The binder covers a patch of a bacterial 4Fe-4S ferredoxin where one face of a helix lies beside the edge of a β-sheet. Hydrophobic side chains fill the middle of the patch, and charged ones line its rim.

Target sequence: MRTERIVLHFPKELADKPIIVNLVKKFDLDFNILKATITPDAEGVMVLEISGEDDNFLKGIEYLKDLGVSIQPLSKDVIWLEEKCVHCGYCVSYCPTKALYRNEKTLMVGFDSQKCTACGVCIEICPYNAMEMKIFV

Starting nanobody (VHH): QVQLVESGGALVQPGGSLRLSCAASGFTIINDLIRWYRQAPGKEREWVAGMLIFLNLISYEDSVKGRFTISRDDARNTVYLQMNSLKPEDTAVYYCNVNIGRNYWGQGTQVTVSS

Backbone model:
């Protein structure tokens, strides 16, 4: 049993189709919609929280990809706006994976997106708004 | 330019081991579901295992569980299939696969398990 947050990008041709309900019906997966942006003239974007057994989870992902849905980690949408960052280091103490870090020699803040889990804490606490999650802006 | 190249197939004795490689280019394996399939002579292509790297999500077909292991080398953009305790029934051409808008397949690598 696992719970994961993923971003789905789907072509506009799928916007009126019941693709998400089949995760429950065919693969015994539960889901919560955290954000959805669906317009008639553009690709749809959806952030889902999906729960289920690993084998079913993988089969559900295969189903989505076979329909033409693009799957990506939510962490790809977390961005560091270096031009707004004053390198105070306040966020470093709150980053559970050390994706935000302080260089020991220069004392400058850096961001390693590959370590990011998209928890969102840095976005909430930065008084200079130097961290964003693009999909929620 | 999406390309997958399998390698490592060989003739081995029952009980032996092999490691297959799937070298990927034109996309980053970290963000995609990479699958291994196999096709024995006269049979349909069958799913063997799959890996979605960014979730560390891995699943295996029942007959290979405990014997086969997927791993990866992100720096080389390569996925591996370690095959242990090989049986004659594992004889097949092994393919790796990714779906990025459409299915891409490698050319396959032959594994033969024979005494």
């Amino acid at each position: 049993m696992r719970t994961e947050r993923i971003v789905l990008h789907f072509p506009k041709e799928l916007a009126d189709k019941p693709i998400i309900v089949n995760l429950v019906k065919k693969f015994d997966l539960d889901f919560n919609i955290l954000k959805a942006t669906i317009t008639p003239d553009a690709e749809g974007v959806m952030v889902l929280e999906i729960s289920g057994e690993d084998d079913n989870f993988l089969k559900g992902i295969e189903y989505l990809k076979d329909l033409g849905v693009s799957i990506q980690p939510l962490s790809k949408d977390v961005i560091w706006l270096e031009e707004k960052c004053v390198h105070c280091g306040y966020c470093v103490s709150y980053c559970p994976t050390k994706a935000l870090y302080r260089n020991e020699k220069t004392l400058m803040v850096g961001f390693d997106s590959q370590k990011c889990t998209a928890c969102g804490v840095c976005i909430e606490i930065c008084p200079y708004n130097a961290m964003e999650m693009k999909i929620f802006v | 330019q999406v390309q997958l190249v399998e390698s490592g197939g060989a003739l081995v004795q029952p009980g032996g081991s092999l490691r297959l490689s799937c070298a990927a280019s034109g996309f980053t394996i970290i963000n995609d579901l990479i699958r291994w399939y196999r096709q024995a002579p006269g049979k349909e292509r069958e799913w063997v295992a799959g890996m979605l790297i960014f979730l560390n999500l891995i699943s295996y077909e029942d007959s290979v569980k405990g014997r086969f292991t997927i791993s990866r080398d992100d720096a080389r953009n390569t996925v591996y299939l370690q095959m242990n305790s090989l049986k004659p029934e594992d004889t097949a051409v092994y393919y790796c696969n990714v779906n990025i808008g459409r299915n891409y397949w490698g050319q396959g690598t032959q594994v033969t398990v024979s005494s």

All structures and binding outcomes here come from prediction, and none has been tested at the bench. Numbering runs sequentially along each chain and follows no antibody scheme.

The target's helix presents F57, L58 and I61 among D54, D55, E62, K65 and D66. Its strands contribute R2, E4, I6, I71 and Q72, followed by P73 in a loop. The nanobody meets this surface mainly through CDR2, with help from CDR1, CDR3 and the framework. Each candidate is built on the working design, the best so far, and compared with it.

## Candidate 1: D32E and I100W

Together, D32E in CDR1 and I100W in CDR3 are predicted to strengthen binding. The longer glutamate keeps the aspartate's salt bridge to target K65, while neither residue at position 100 touches the target consistently. Binder N31 gains packing on target P73 and binder F54 on target I6, though binder L33 leaves target K65. Neither mutation can be credited alone, and both enter the working design.

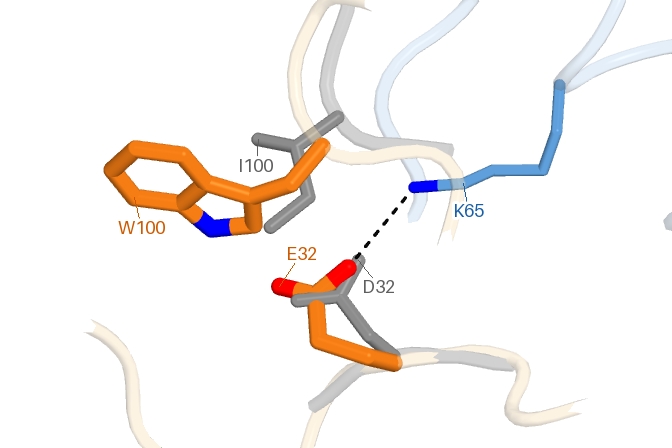
D32E and I100W with target K65, showing old side chains in gray, new ones in orange and target residues in blue. Here and below, any dashes link polar atoms that lie close in one sampled model; some don't hold up in repeat predictions, and the text doesn't count them.

## Candidate 2: L33V and L55D

The pairing of L33V in CDR1 with L55D in CDR2 is predicted to be severely damaging, and no reliable complex emerges. L33 normally rests on target L58, I61 and E62, which valine may be too short to reach. L55 lies against target E4 and F57, where aspartate would put a negative charge beside an acid and an aromatic ring. Either could be responsible, and both leucines stay.

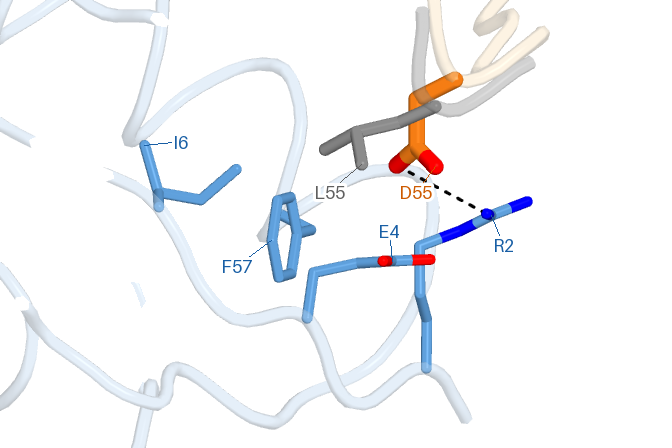
L55D near target R2, E4, I6 and F57.

## Candidate 3: I30R

I30R, in CDR1, is predicted to be advantageous. Neither side chain holds a lasting contact with the target, and binder N99 actually loses its packing on target K65, so the contacts do not explain the gain. R30 is carried forward.

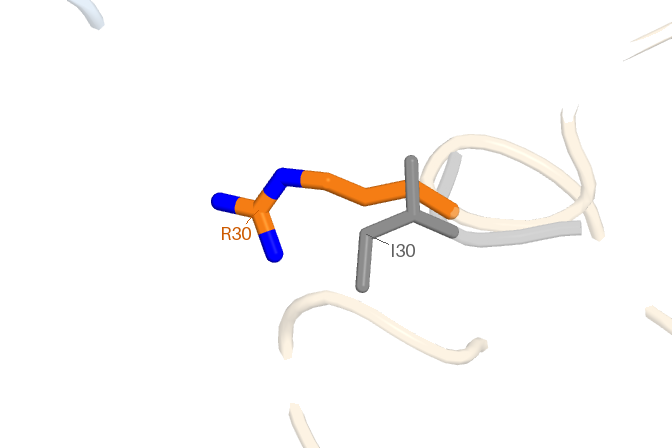
I30R, with no target residue close enough to be drawn.

## Candidate 4: R35N and L52M

With R35N in CDR1 and L52M in CDR2, predicted binding weakens sharply, and the binder finds no convincing placement. In the working design, R35 packs against target E62 and forms a salt bridge with it, while L52 sits on target I61. Losing the charge pair while reshaping a nearby hydrophobic contact may be too much at once. The pair is dropped.

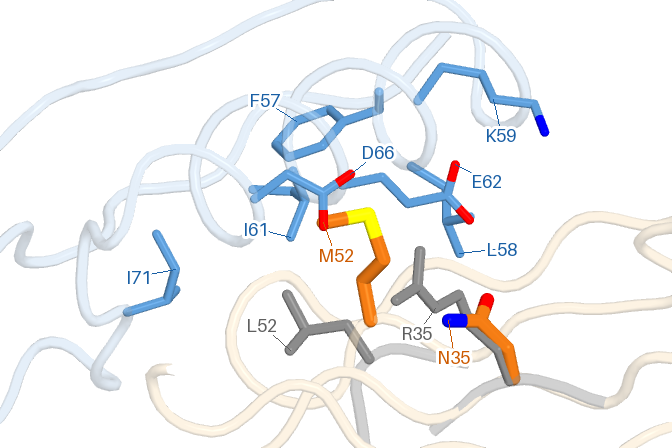
R35N and L52M laid onto the earlier pose, near target I61, E62 and I71.

## Candidate 5: F54M and N99Y

F54M in CDR2 plus N99Y in CDR3 is predicted to do heavy damage, leaving the binding mode unresolved. The F54 ring covers target I6, I71, Q72 and P73, and N99 now hydrogen-bonds to target D66. Methionine lacks the ring's flat face, and tyrosine is probably too long to reproduce that bond. Their effects cannot be separated, and neither is kept.

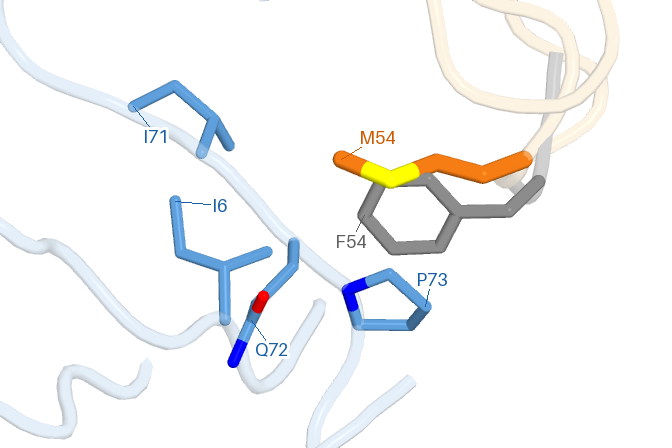
F54M beside target I6, I71, Q72 and P73.

## Candidate 6: R35V and L55F

Combining R35V with L55F is predicted to weaken binding greatly. Valine only grazes target E62, so the salt bridge is gone. F55 retains leucine's backbone hydrogen bond to target R2 and packing on E4, and also reaches I6, F57 and P73. However, the binder shifts: its W47 meets target L58, its N31 leaves target P73, and its F54 loses target I6 and I71. The larger ring may be gaining contacts at its neighbour's expense. The working design stands.

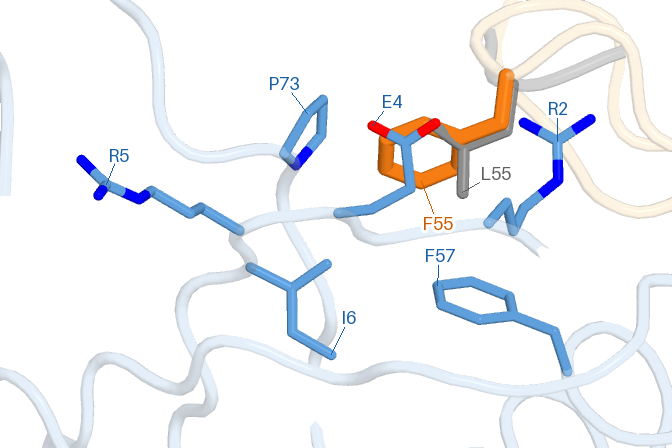
L55F among target R2, E4, I6, F57 and P73.

## Candidate 7: R35N and I58T

R35N together with I58T in CDR2 is predicted to be tolerated, with essentially no change in binding. Asparagine replaces the salt bridge to target E62 with a hydrogen bond, so a neutral polar partner can apparently serve here. Threonine, like isoleucine, only brushes target D54 and L58. Binder N31, L52 and L55 gain packing on target Q72, I71 and F57 respectively, while binder N56 loses its backbone bond to target R2. The pair is not adopted.

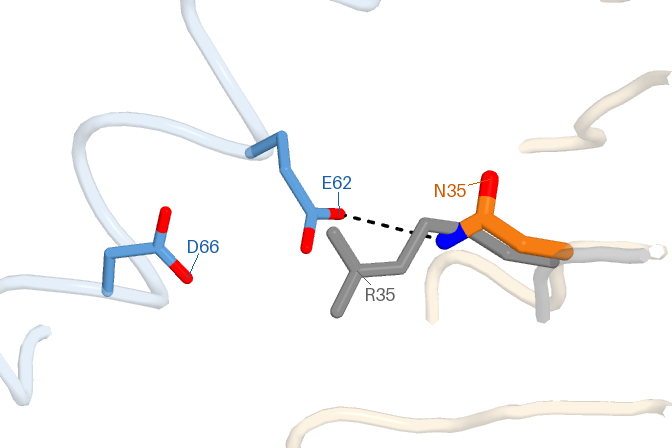
R35N with target E62 and D66.

## Candidate 8: L57K and S59K

The CDR2 mutations L57K and S59K are predicted to be highly damaging, and no dependable pose is found. L57 nestles among target R2, D54, F57 and L58, while S59 hydrogen-bonds to target D55 and packs on L58. The nearby acids might seem to invite lysines, but both sites involve close packing that a long, charged side chain probably disrupts. Both are discarded.

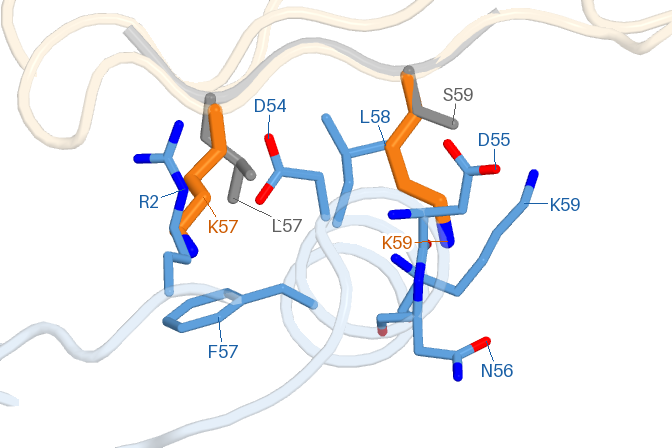
L57K and S59K laid onto the earlier pose, near target R2, D54, D55, F57 and L58.

## Candidate 9: L52M

On its own, L52M is predicted to weaken binding. Methionine keeps leucine's contact with target I61 and extends to I71. Meanwhile, binder F54 loses I71, and the hydrogen bond from binder N99 to target D66 disappears. In this background, the extra reach seems to cost contacts elsewhere, and the working design keeps L52.

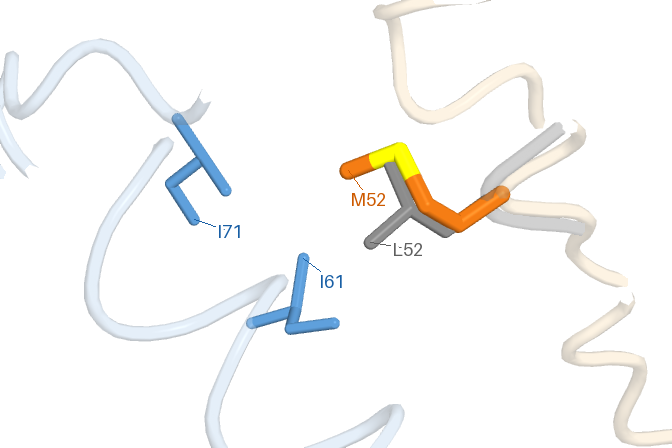
L52M against target I61 and I71.

## Candidate 10: L52M and I58T

When I58T accompanies L52M, the pair is predicted to strengthen binding. M52 again spans target I61 and I71, but now binder F54 keeps I71 and binder N99 keeps its bond to target D66. Binder N31 gives up packing on target P73. The only difference from candidate 9 is T58, which lightly touches target D54 and D55. It may suit that acidic edge or let CDR2 settle around the methionine, though such faint contacts cannot establish why it helps. Both mutations join the working design.

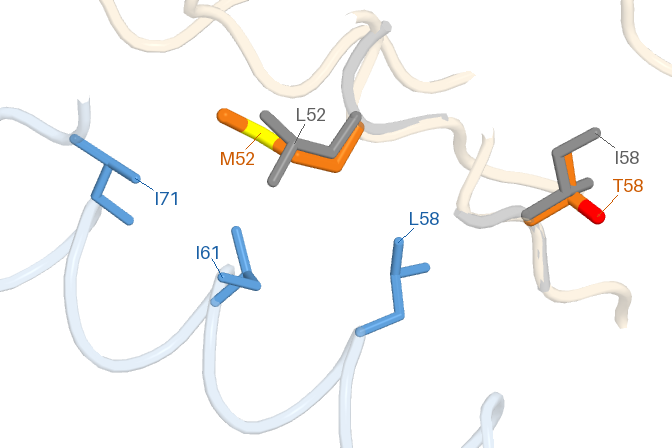
L52M and I58T with target L58, I61 and I71.

## Candidate 11: R30I and M52L

The reversions R30I and M52L are predicted to weaken binding substantially. Leucine still packs on target I61 but falls short of I71, and position 30 loses its fleeting contact with target P73. A hydrogen bond gained between binder W47 and target E62 does not compensate. The result agrees with the gains in candidates 3 and 10 without apportioning the loss, and R30 and M52 remain.

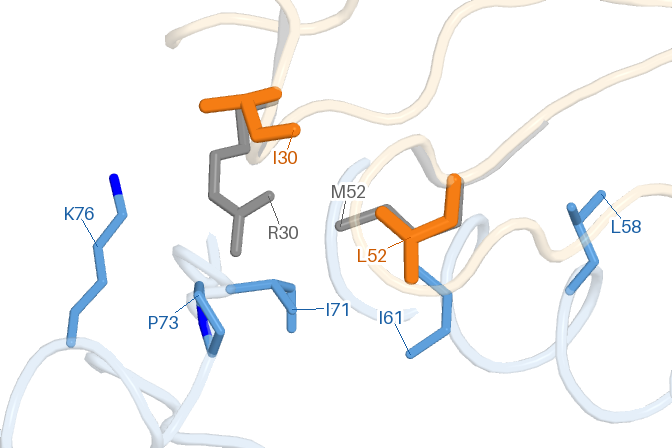
R30I and M52L with target I61, I71 and P73.

## Candidate 12: L33I and F54V

A large loss of binding is predicted for L33I with F54V. Isoleucine preserves the packing on target L58, I61 and E62 and adds K65. Valine holds on to target P73 but loses the ring's contacts with I6, I71 and Q72. That makes F54V the likelier cause, although it is not tested alone. Neither is retained.

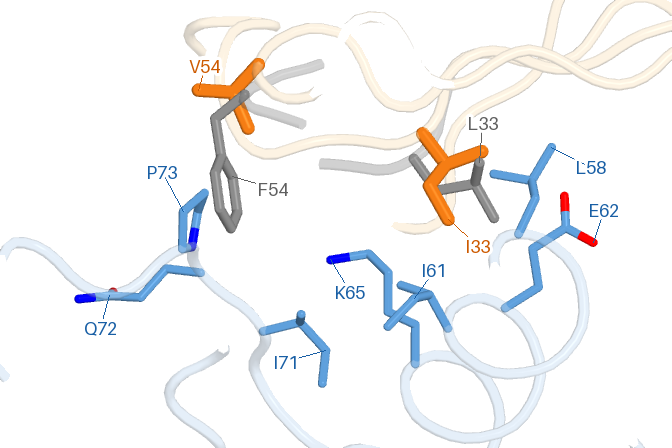
L33I and F54V with target L58, I61, E62, K65, I71, Q72 and P73.

## Candidate 13: N31W and F54N

N31W in CDR1, paired with F54N, is predicted to be very damaging, and the model cannot place the binder with confidence. N31 only skirts target K65, I71, Q72 and P73, and tryptophan could crowd that edge. At position 54, a small polar amide would be a poor cover for target I6 and I71. The working design is unchanged.

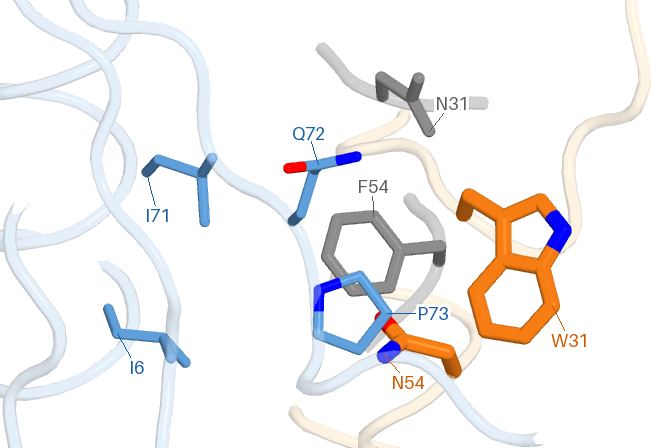
N31W and F54N near target I6, I71, Q72 and P73.

## Candidate 14: G50A and F54R

Making G50A and F54R in CDR2 is predicted to weaken binding drastically, with no trustworthy complex. G50 lies just within reach of target L58 and may have little room for a methyl group. Arginine would bring charge onto the largely nonpolar site around target I6, I71 and P73. Either could contribute, and both are set aside.

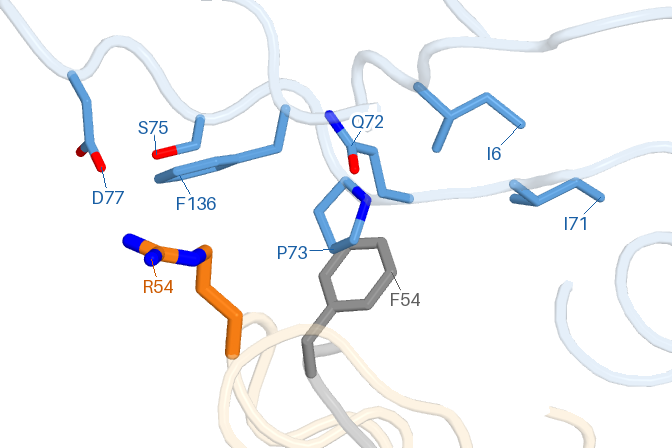
F54R near target I6, I71, Q72 and P73.

## Candidate 15: L57K

L57K alone is predicted to be severely damaging, and no credible pose remains. Lysine could in principle pair with target D54, but it would also sit near target R2 and replace leucine's hydrophobic fit against F57 and L58. This suggests that L57K is enough to account for candidate 8, leaving the effect of S59K unknown. L57 stays.

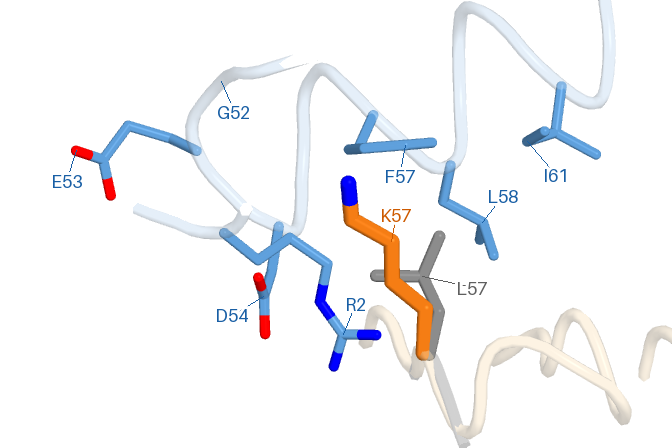
L57K laid onto the earlier pose, near target R2, D54, F57 and L58.

## The resulting design

Candidate 10 is the best overall, carrying I30R, D32E, L52M, I58T and I100W. It is predicted to bind far better than the starting nanobody, and its interface is modelled with confidence.

Final sequence: QVQLVESGGALVQPGGSLRLSCAASGFTIRNELIRWYRQAPGKEREWVAGMMIFLNLTSYEDSVKGRFTISRDDARNTVYLQMNSLKPEDTAVYYCNVNWGRNYWGQGTQVTVSS

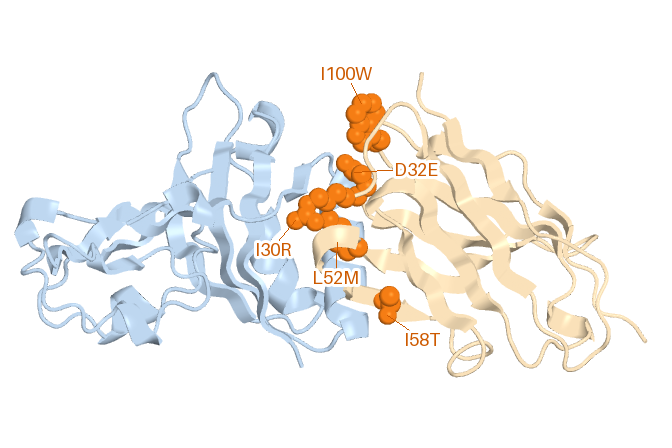
The final complex, with the target in pale blue, the binder in pale orange and side chains that differ from the start as orange spheres.

## What this target wants

The predictions favor a hydrophobic centre built mostly from CDR2. Binder L57 covers target F57 and L58, L33 rests on the helix, and M52 spans target I61 and I71, with methionine preferred only alongside T58. Position 54 appears to need a broad ring over target I6, I71, Q72 and P73, since every replacement of phenylalanine fares badly, though always with a second mutation. Binder L55 packs on target E4 and I6 and, like N56, makes a backbone hydrogen bond to target R2.

At the rim, the models favor complementary polar groups: binder E32 for target K65, binder S59 and framework K65 for target D55, and binder N99 for target D66. Target E62 pairs with binder R35, although asparagine is tolerated there in the company of T58. Binder R30 is also favored, for reasons the contacts do not reveal.

The clearest thing to avoid is lysine at binder position 57. Paired mutations also argue against shrinking or charging position 54, putting an acid at 55, or adding bulk that displaces F54. Extra contacts at one position are no guarantee of stronger predicted binding, so judge each mutation by what its neighbours keep as well.